Interviewer: The target is shikimate kinase, with this sequence: MPRSKTPCAAGDRPIVLIGPMAVGKSAIGQQLAQQLDAPFVDTDAVIVEGHGSIADIFASRGERAFREIEARTVARIIEAAAGTPTVVSLGGGSVLDSGTQQLLDRCTVVYLECDADTVAARIAKNSGRPLLAGDGIRRWKALFATRKPVYERLADIVLDVRQGTVPQLGLKLEAALCDFAAGKSPGSTTREINKTATTAANGSAAAKQEVEK

The starting design is a 93-residue minibinder: NEEDEEEQGLWSMSSSDAFDLMRELSPKPGEEGVDFQAEIVERVEKNGNTYLILQKNDWAFVLYTGKNFALLDAFEGEDSLKEAKEFLEELTQ

Here is the predicted structure of the unmutated complex.
């Protein structure tokens, strides 16, 4: 292999992290970018740079205006990152935009997999207060359930983030990116079983063969 | 320090996530499919961080917009704004 490139880690495509809130998209993304010596781009930060406070945008102009700004911002980020392994974190709802979904075909997409109970516990532990108390946790679980199939469908790599430190998860993700770039069958942190199970729900015996390991 | 590392790894909320949560927490009959809208009724700057209270109907939301973006708490009812202000005062001293 040429010494100037590590094909498994660097790749030539943006690496886009998706998933629900509190799964570590920003923290793991920053860690991975540091490991790869690549840029890290947070969608929120770019929106703030171009349009000012996101809270002000949302409160004064409403959710639709924010979603339109968000989708345009994601497009600019992905276009600017073309041909590079820039690490990008997306907001949890960004993936619902059809234009964004089409652009993700040009990226390596990583779904940071967690569950509602772990997210709720982490939020409560971190803030010292139960943000999702009462009906909130039920509503969040319902929101997540509608989005999970979308994350699974878009993902090239699924990383289970329920356990492990940020540095450990960054190393696992880098190894999975290496395997993915090489076209190898994953024996890493990749959760192909989850992706195969979703396909099996829609498909046939072919998906059955993929869960054999 | 395993606990600190777990908090760092699981602590992350985009603005998109916070607004999704606010919409899901505060449904109003007759507003299905209507874009979420809320009014900023308080803004506090403390130690380089910005805290906001947003109000929608009888809901009040406390947001943090420092280096990260987060929905810190949500209150419902006719006392919701009062409760949100008390929470923010306690949080920011």
């Amino acid at each position: 292999m040429p010494r100037s490139k590590t094909p498994c880690a660097a790749g030539d495509r943006p690496i886009v992290l998706i998933g629900p809130m509190a799964v570590g998209k920003s923290a793991i993304g920053q860690q991975l970018a540091q490991q790869l010596d690549a840029p890290f781009v947070d969608t929120d930060a770019v929106i703030v740079e171009g349009h000012g406070s996101i809270a002000d945008i949302f409160a004064s102009r409403g959710e639709r205006a924010f979603r339109e700004i968000e989708a345009r911002t994601v497009a600019r980020i992905i276009e600017a990152a073309a041909g590079t392994p820039t690490v990008v974190s997306l907001g949890g709802g960004s993936v619902l935009d059809s234009g964004t979904q089409q652009l993700l075909d040009r990226c390596t997409v990583v779904y940071l997999e967690c569950d509602a109970d772990t997210v709720a516990a982490r939020i409560a532990k971190n803030s010292g207060r139960p943000l999702l108390a009462g009906d909130g946790i039920r509503r969040w679980k319902a929101l997540f359930a509608t989005r999970k199939p979308v994350y699974e469908r878009l993902a090239d790599i699924v990383l289970d983030v329920r356990q492990g430190t940020v540095p450990q998860l960054g190393l696992k993700l880098e190894a999975a990116l290496c395997d993915f770039a090489a076209g190898k069958s994953p024996g890493s942190t990749t959760r192909e079983i989850n992706k195969t199970a979703t396909t099996a729900a829609n498909g046939s015996a072919a998906a059955k063969q993929e869960v054999e390991k | 320090n395993e606990e600190d590392e777990e908090e760092q790894g699981l602590w992350s909320m985009s603005s998109s996530d916070a607004f999704d949560l606010m919409r899901e927490l505060s449904p109003k009959p007759g507003e299905e499919g209507v874009d979420f809208q809320a009014e900023i009724v308080e803004r506090v700057e403390k130690n380089g961080n910005t805290y906001l209270i947003l109000q929608k109907n009888d809901w009040a939301f406390v947001l943090y917009t420092g280096k990260n973006f987060a929905l810190l708490d949500a209150f419902e009812g006719e006392d919701s704004l009062k409760e949100a202000k008390e929470f923010l005062e306690e949080l920011t001293q």

Where do they meet?

Designer: The binder's second helix lies in a site with both basic and hydrophobic side chains. Its Asp17 pairs with target Lys25, its Asp20 with target Arg67 and Arg147, and its Leu21 rests against target Met21, Leu131 and Leu132. Binder Phe19 and Phe36 meet target Phe58. All structures and binding effects here, however plausible, are predicted rather than measured.

Interviewer: What happens with leucine in place of the binder's Asp17?

Designer: The modelled interface deteriorates sharply. Aspartate makes that salt bridge and hydrogen-bonds to the backbone of target Met21 and Gly92. Leucine can do neither, which probably explains why no reliable binding arrangement emerges.

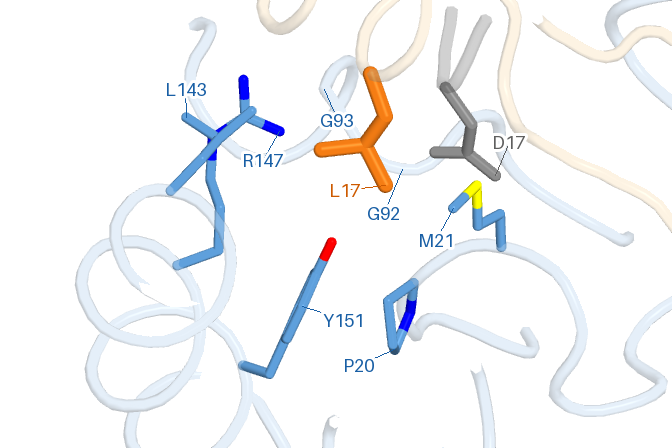
Leucine (orange) in place of binder Asp17 (gray), with target residues including Met21 and Gly92 in blue. In every panel, a dashed line is a polar contact in that particular model; the text counts only contacts that most of the models share.

Interviewer: And arginine in place of Pro27?

Designer: It comes out ahead in the prediction and becomes the best design so far. Proline leans on target Arg139, whereas arginine hydrogen-bonds to it through its own backbone. That bond may outweigh the neighbouring positive charges and a lost contact between binder Glu24 and target Leu143.

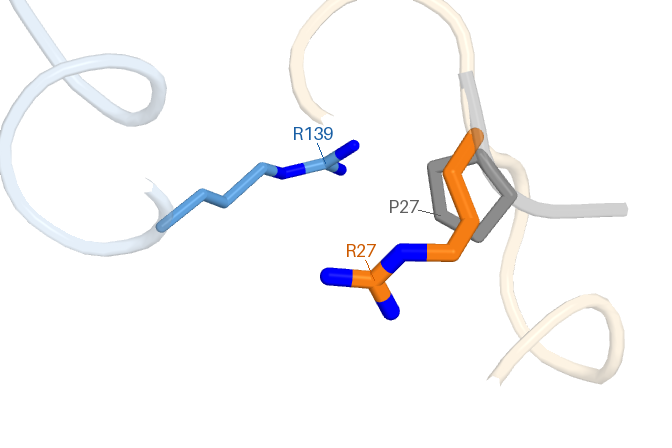
Arginine in place of Pro27, beside target Arg139.

Interviewer: Building on that, alanine in place of Ser12?

Designer: The prediction is about level, so serine stays. A backbone hydrogen bond with target Ala22 disappears at little apparent cost, while binder Glu24 regains its contact with target Leu143.

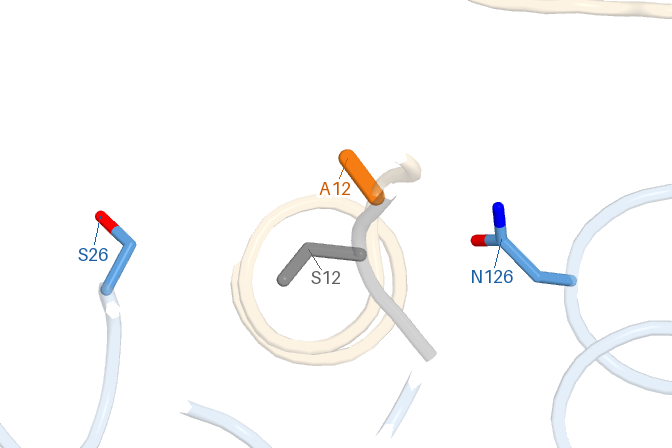
Alanine in place of Ser12, with target Ser26 and Asn126.

Interviewer: What about leucine in place of Glu7, with lysine in place of Leu21?

Designer: That design falls far behind in the prediction and has no dependable placement. Glu7 had a salt bridge with target Lys125, and Leu21 sat against target Leu131 and Leu132. Putting a charge among those leucines is plausibly costly, but either mutation could be responsible.

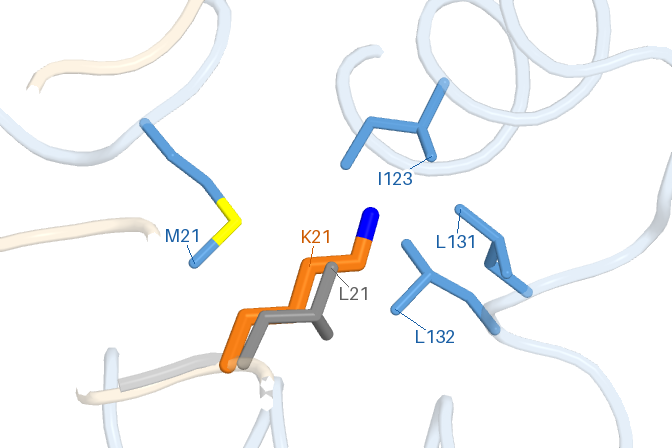
Lysine in place of Leu21, with target Met21, Leu131 and Leu132.

Interviewer: And methionine in place of Leu21, alone?

Designer: The modelled interface holds steady, and leucine is kept. Methionine trades target Leu131 for Met21 and Trp140 while retaining Leu132, suggesting that this patch accepts different hydrophobic shapes.

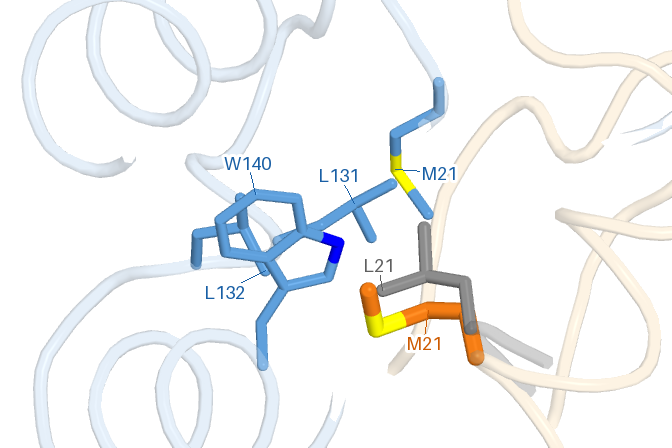
Methionine in place of Leu21, with target Met21, Leu132 and Trp140.

Interviewer: Lysine in place of Arg43?

Designer: Little changes in the prediction, so arginine remains. The salt bridge with target Asp56 is lost and seems dispensable, though a new contact between binder Thr65 and target Ala55 may compensate.

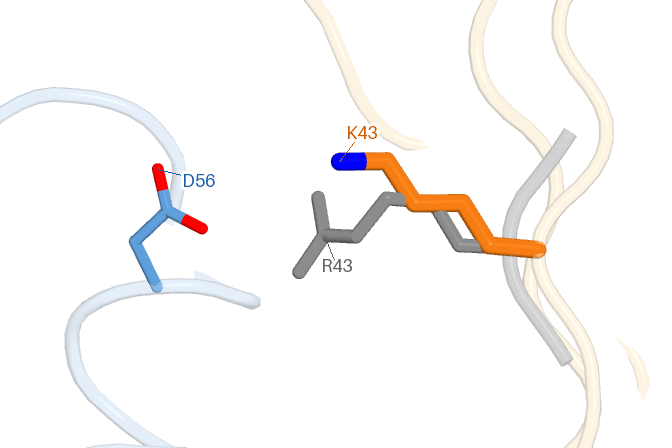
Lysine in place of Arg43, with target Asp56.

Interviewer: How about histidine in place of Trp11 and glutamate in place of Ser15?

Designer: The modelled interface improves greatly, making this the best design so far. Histidine keeps target Arg122 but loses Asn126. Glutamate gives up serine's side-chain bond to target Asp44 and reaches the backbone of Ile54 and Ala55, at a helix start, where a carboxylate is generally welcome. Binder Ser14 and Ser16 now bond to target Asp44, with Ser16 leaving its old partners. Neither mutation can take sole credit.

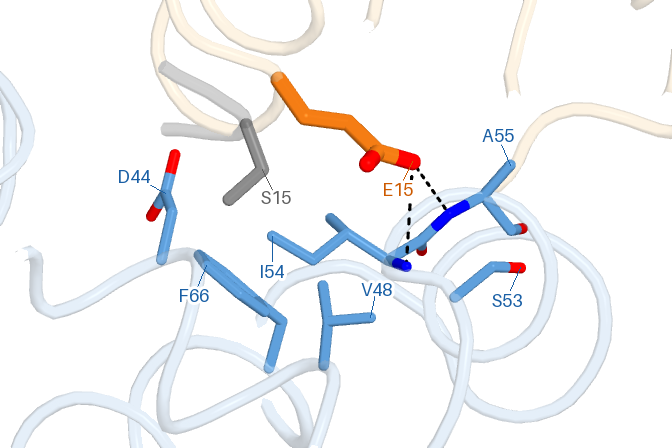
Glutamate in place of Ser15, with target Asp44, Ile54 and Ala55.

Interviewer: With both carried forward, isoleucine in place of Ala74?

Designer: It roughly ties in the prediction and is set aside. Isoleucine settles against target Leu131, which alanine only grazes, but the added contact brings no evident benefit.

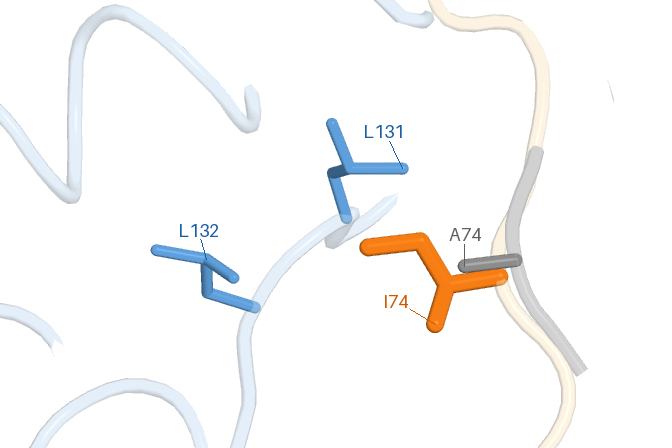
Isoleucine in place of Ala74, with target Leu131 and Leu132.

Interviewer: Asparagine in place of Arg23, plus tyrosine in place of Leu72?

Designer: The pair comes out behind in the prediction. Arginine's packing and salt bridge with target Glu63 give way to a hydrogen bond, while either residue at 72 merely brushes target Ser127. The lost charge pair is a plausible but unisolated cause.

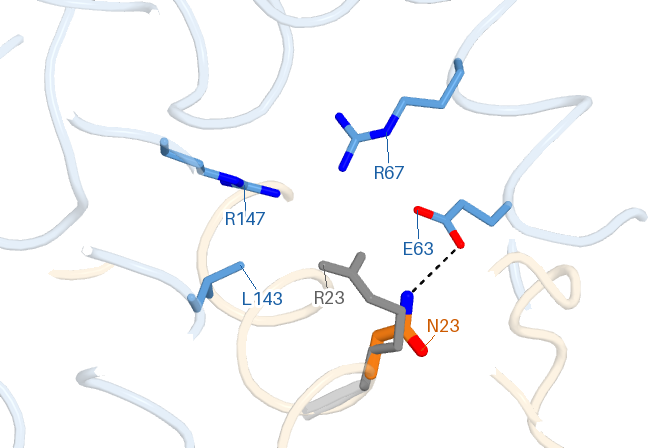
Asparagine in place of Arg23, with target Glu63, Arg67 and Arg147.

Interviewer: Leucine in place of Gln8, with methionine in place of His11?

Designer: The modelled interface fares about the same, and neither is kept. Position 8 loses a marginal contact with target Asn126, while methionine touches target Lys125 as well as Arg122.

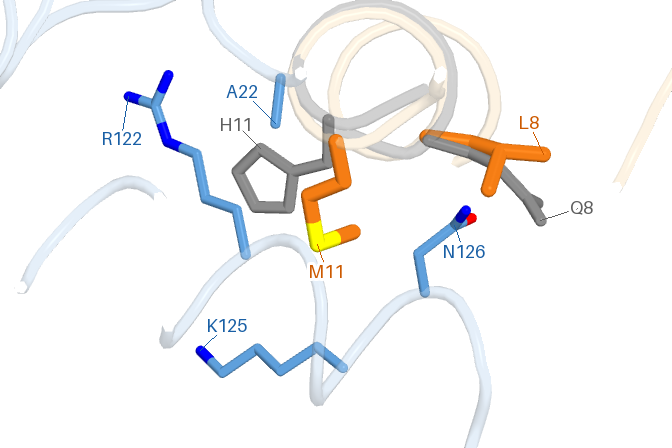
Methionine in place of His11 and leucine in place of Gln8, with target Arg122, Lys125 and Asn126.

Interviewer: What of glutamate in place of Leu10 and tyrosine in place of Asp73?

Designer: The prediction hardly moves, so both are dropped. Position 10 retains target Val166 but loses Gly24, Ile28 and Leu169. Position 73 exchanges a salt bridge with target Arg129 for packing against Asn126 and Ser127. The contacts don't explain why those losses are tolerated.

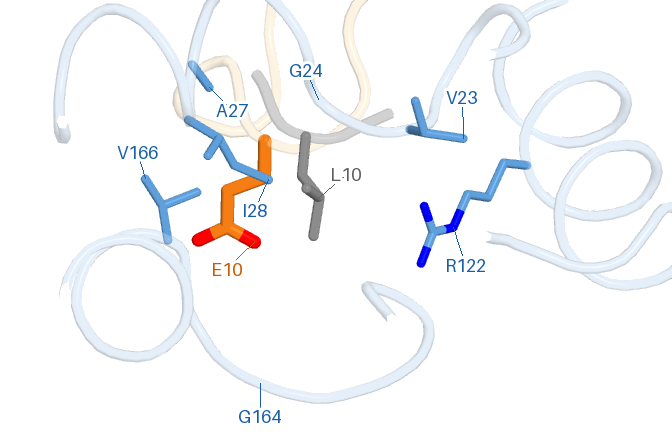
Glutamate in place of Leu10, with target Gly24, Ile28 and Val166.

Interviewer: Asparagine in place of Glu6, and threonine in place of Ala74?

Designer: This is level in the prediction too, and isn't adopted. Position 6 shifts from target Pro167 to Val166, and threonine, like alanine, scarcely reaches target Leu131.

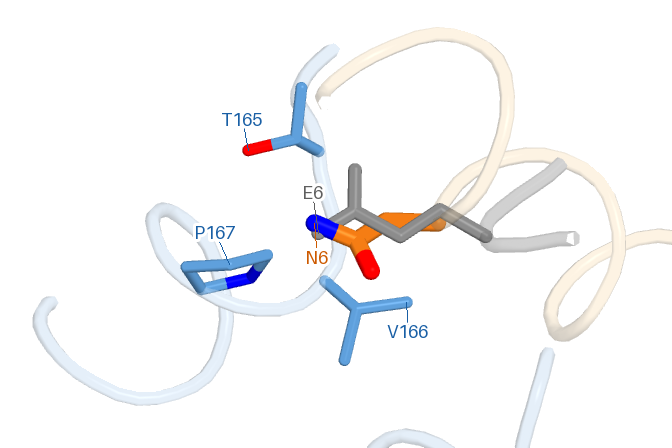
Asparagine in place of Glu6, with target Val166 and Pro167.

Interviewer: Methionine in place of Asp35?

Designer: The modelled interface deteriorates. Aspartate hydrogen-bonds to the backbone of target Glu63 and Arg64, whereas methionine only lies against them. Binder Gln37 also loses target Ala59 and Ser60, suggesting that aspartate positions this binder loop.

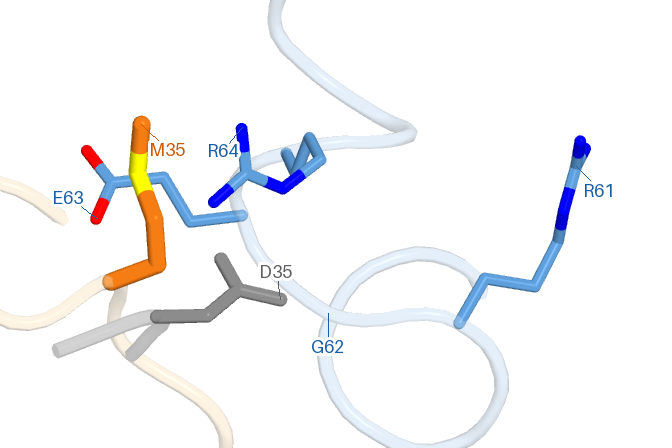
Methionine in place of Asp35, with target Gly62, Glu63 and Arg64.

Interviewer: And alanine in place of Phe36?

Designer: That design falls behind in the prediction. Packing against target Phe58 and Glu63 vanishes, along with a backbone bond to Glu63, and binder Asp35 loses its bonds to the target backbone. The ring probably anchors its neighbour too.

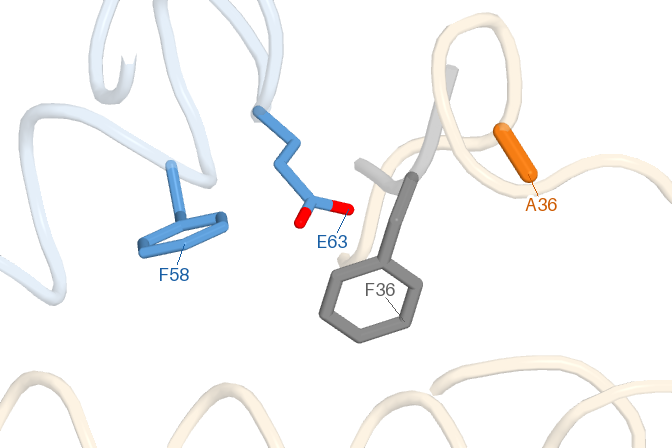
Alanine in place of Phe36, with target Phe58 and Glu63.

Interviewer: Arginine in place of Glu15, with valine in place of Arg23?

Designer: Together they come out behind in the prediction. Position 15 loses its hydrogen bonds to the backbone of target Ile54 and Ala55, and valine touches target Glu63 without a salt bridge. Either loss could matter.

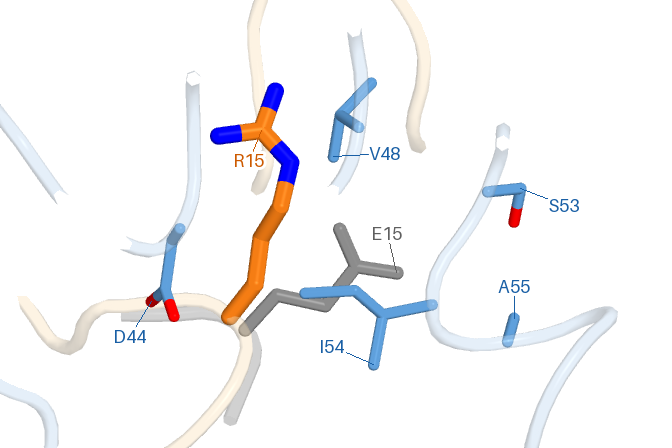
Arginine in place of Glu15, with target Asp44, Ile54 and Ala55.

Interviewer: Proline in place of Leu10, and asparagine in place of His11?

Designer: The predicted outcome is essentially unchanged, and neither goes forward. Both positions lose their lasting contacts, including target Val166 and Arg122, so this part of the first helix may contribute little.

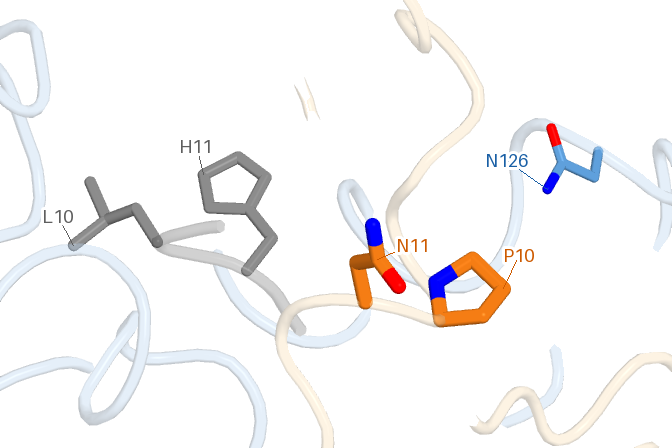
Proline in place of Leu10 and asparagine in place of His11, with target Asn126 and the old binder overlaid on the new pose.

Interviewer: Aspartate in place of Leu63, with glycine in place of Phe75?

Designer: Here the modelled interface deteriorates. The contacts don't explain it: aspartate just grazes target Ala55, and phenylalanine only skimmed target Arg129. Removing hydrophobic side chains from two strands might unsettle the binder's own fold.

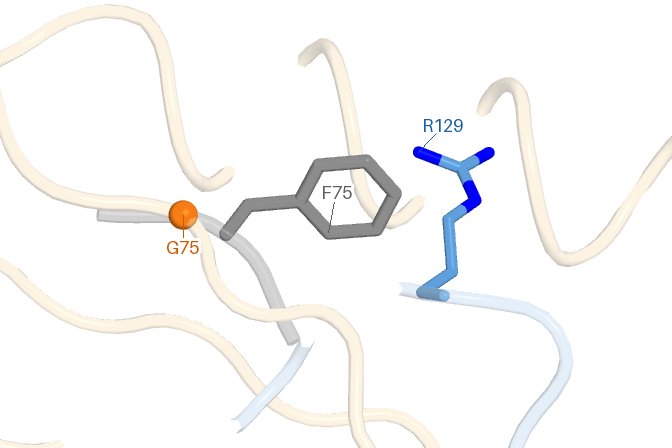
Glycine in place of Phe75, with target Arg129.

Interviewer: Tryptophan in place of His11, and proline in place of Ala38?

Designer: This design comes out ahead in the prediction, and both are kept. Tryptophan covers target Val23 and Gly24 as well as Arg122, while proline rests on target Phe58, which alanine hardly reached. Closer packing at either position could account for the gain.

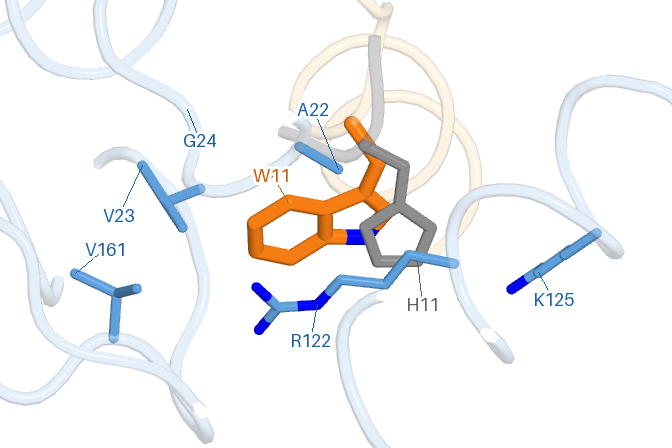
Tryptophan in place of His11, with target Val23, Gly24 and Arg122.

Interviewer: Which design is best overall?

Designer: That one, which is far ahead of the start in the prediction and has a confidently modelled interface. It carries glutamate in place of Ser15, arginine in place of Pro27 and proline in place of Ala38, with Trp11 restored.

Its sequence is: NEEDEEEQGLWSMSESDAFDLMRELSRKPGEEGVDFQPEIVERVEKNGNTYLILQKNDWAFVLYTGKNFALLDAFEGEDSLKEAKEFLEELTQ

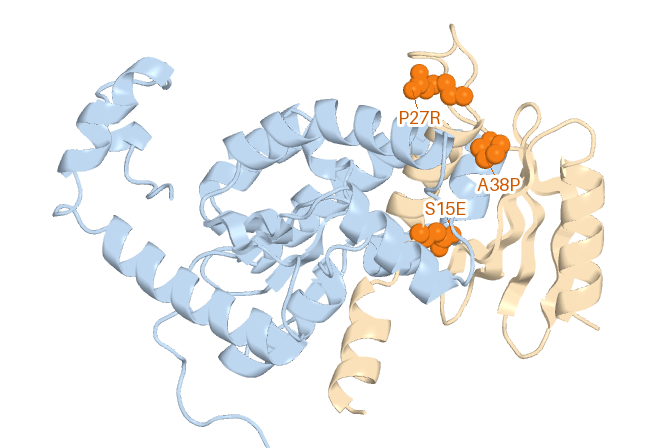
The final complex, with the target pale blue, the binder pale orange and side chains differing from the start as orange spheres.

Interviewer: So what does this target want from a binder?

Designer: The predictions favor carboxylates along the binder's second helix: Asp17 for target Lys25, and probably Glu15 for the backbone at target Ala55. Binder Asp20 pairs with target Arg67 and Arg147, though no mutation probes it. On the binder, position 21 suits leucine or methionine, and Arg23 appears useful opposite target Glu63.

In the binder's loops, they favor Arg27, a hydrogen-bonding Asp35 and the aromatic Phe36, with Pro38 favored together with Trp11 in the first helix. Positions 10, 12, 43 and 74 look more tolerant. They argue against hydrophobic replacements for Asp17 or Asp35 and against shrinking Phe36. Less certainly, they disfavor a charge at 21 and stripping hydrophobic side chains from the binder's strands.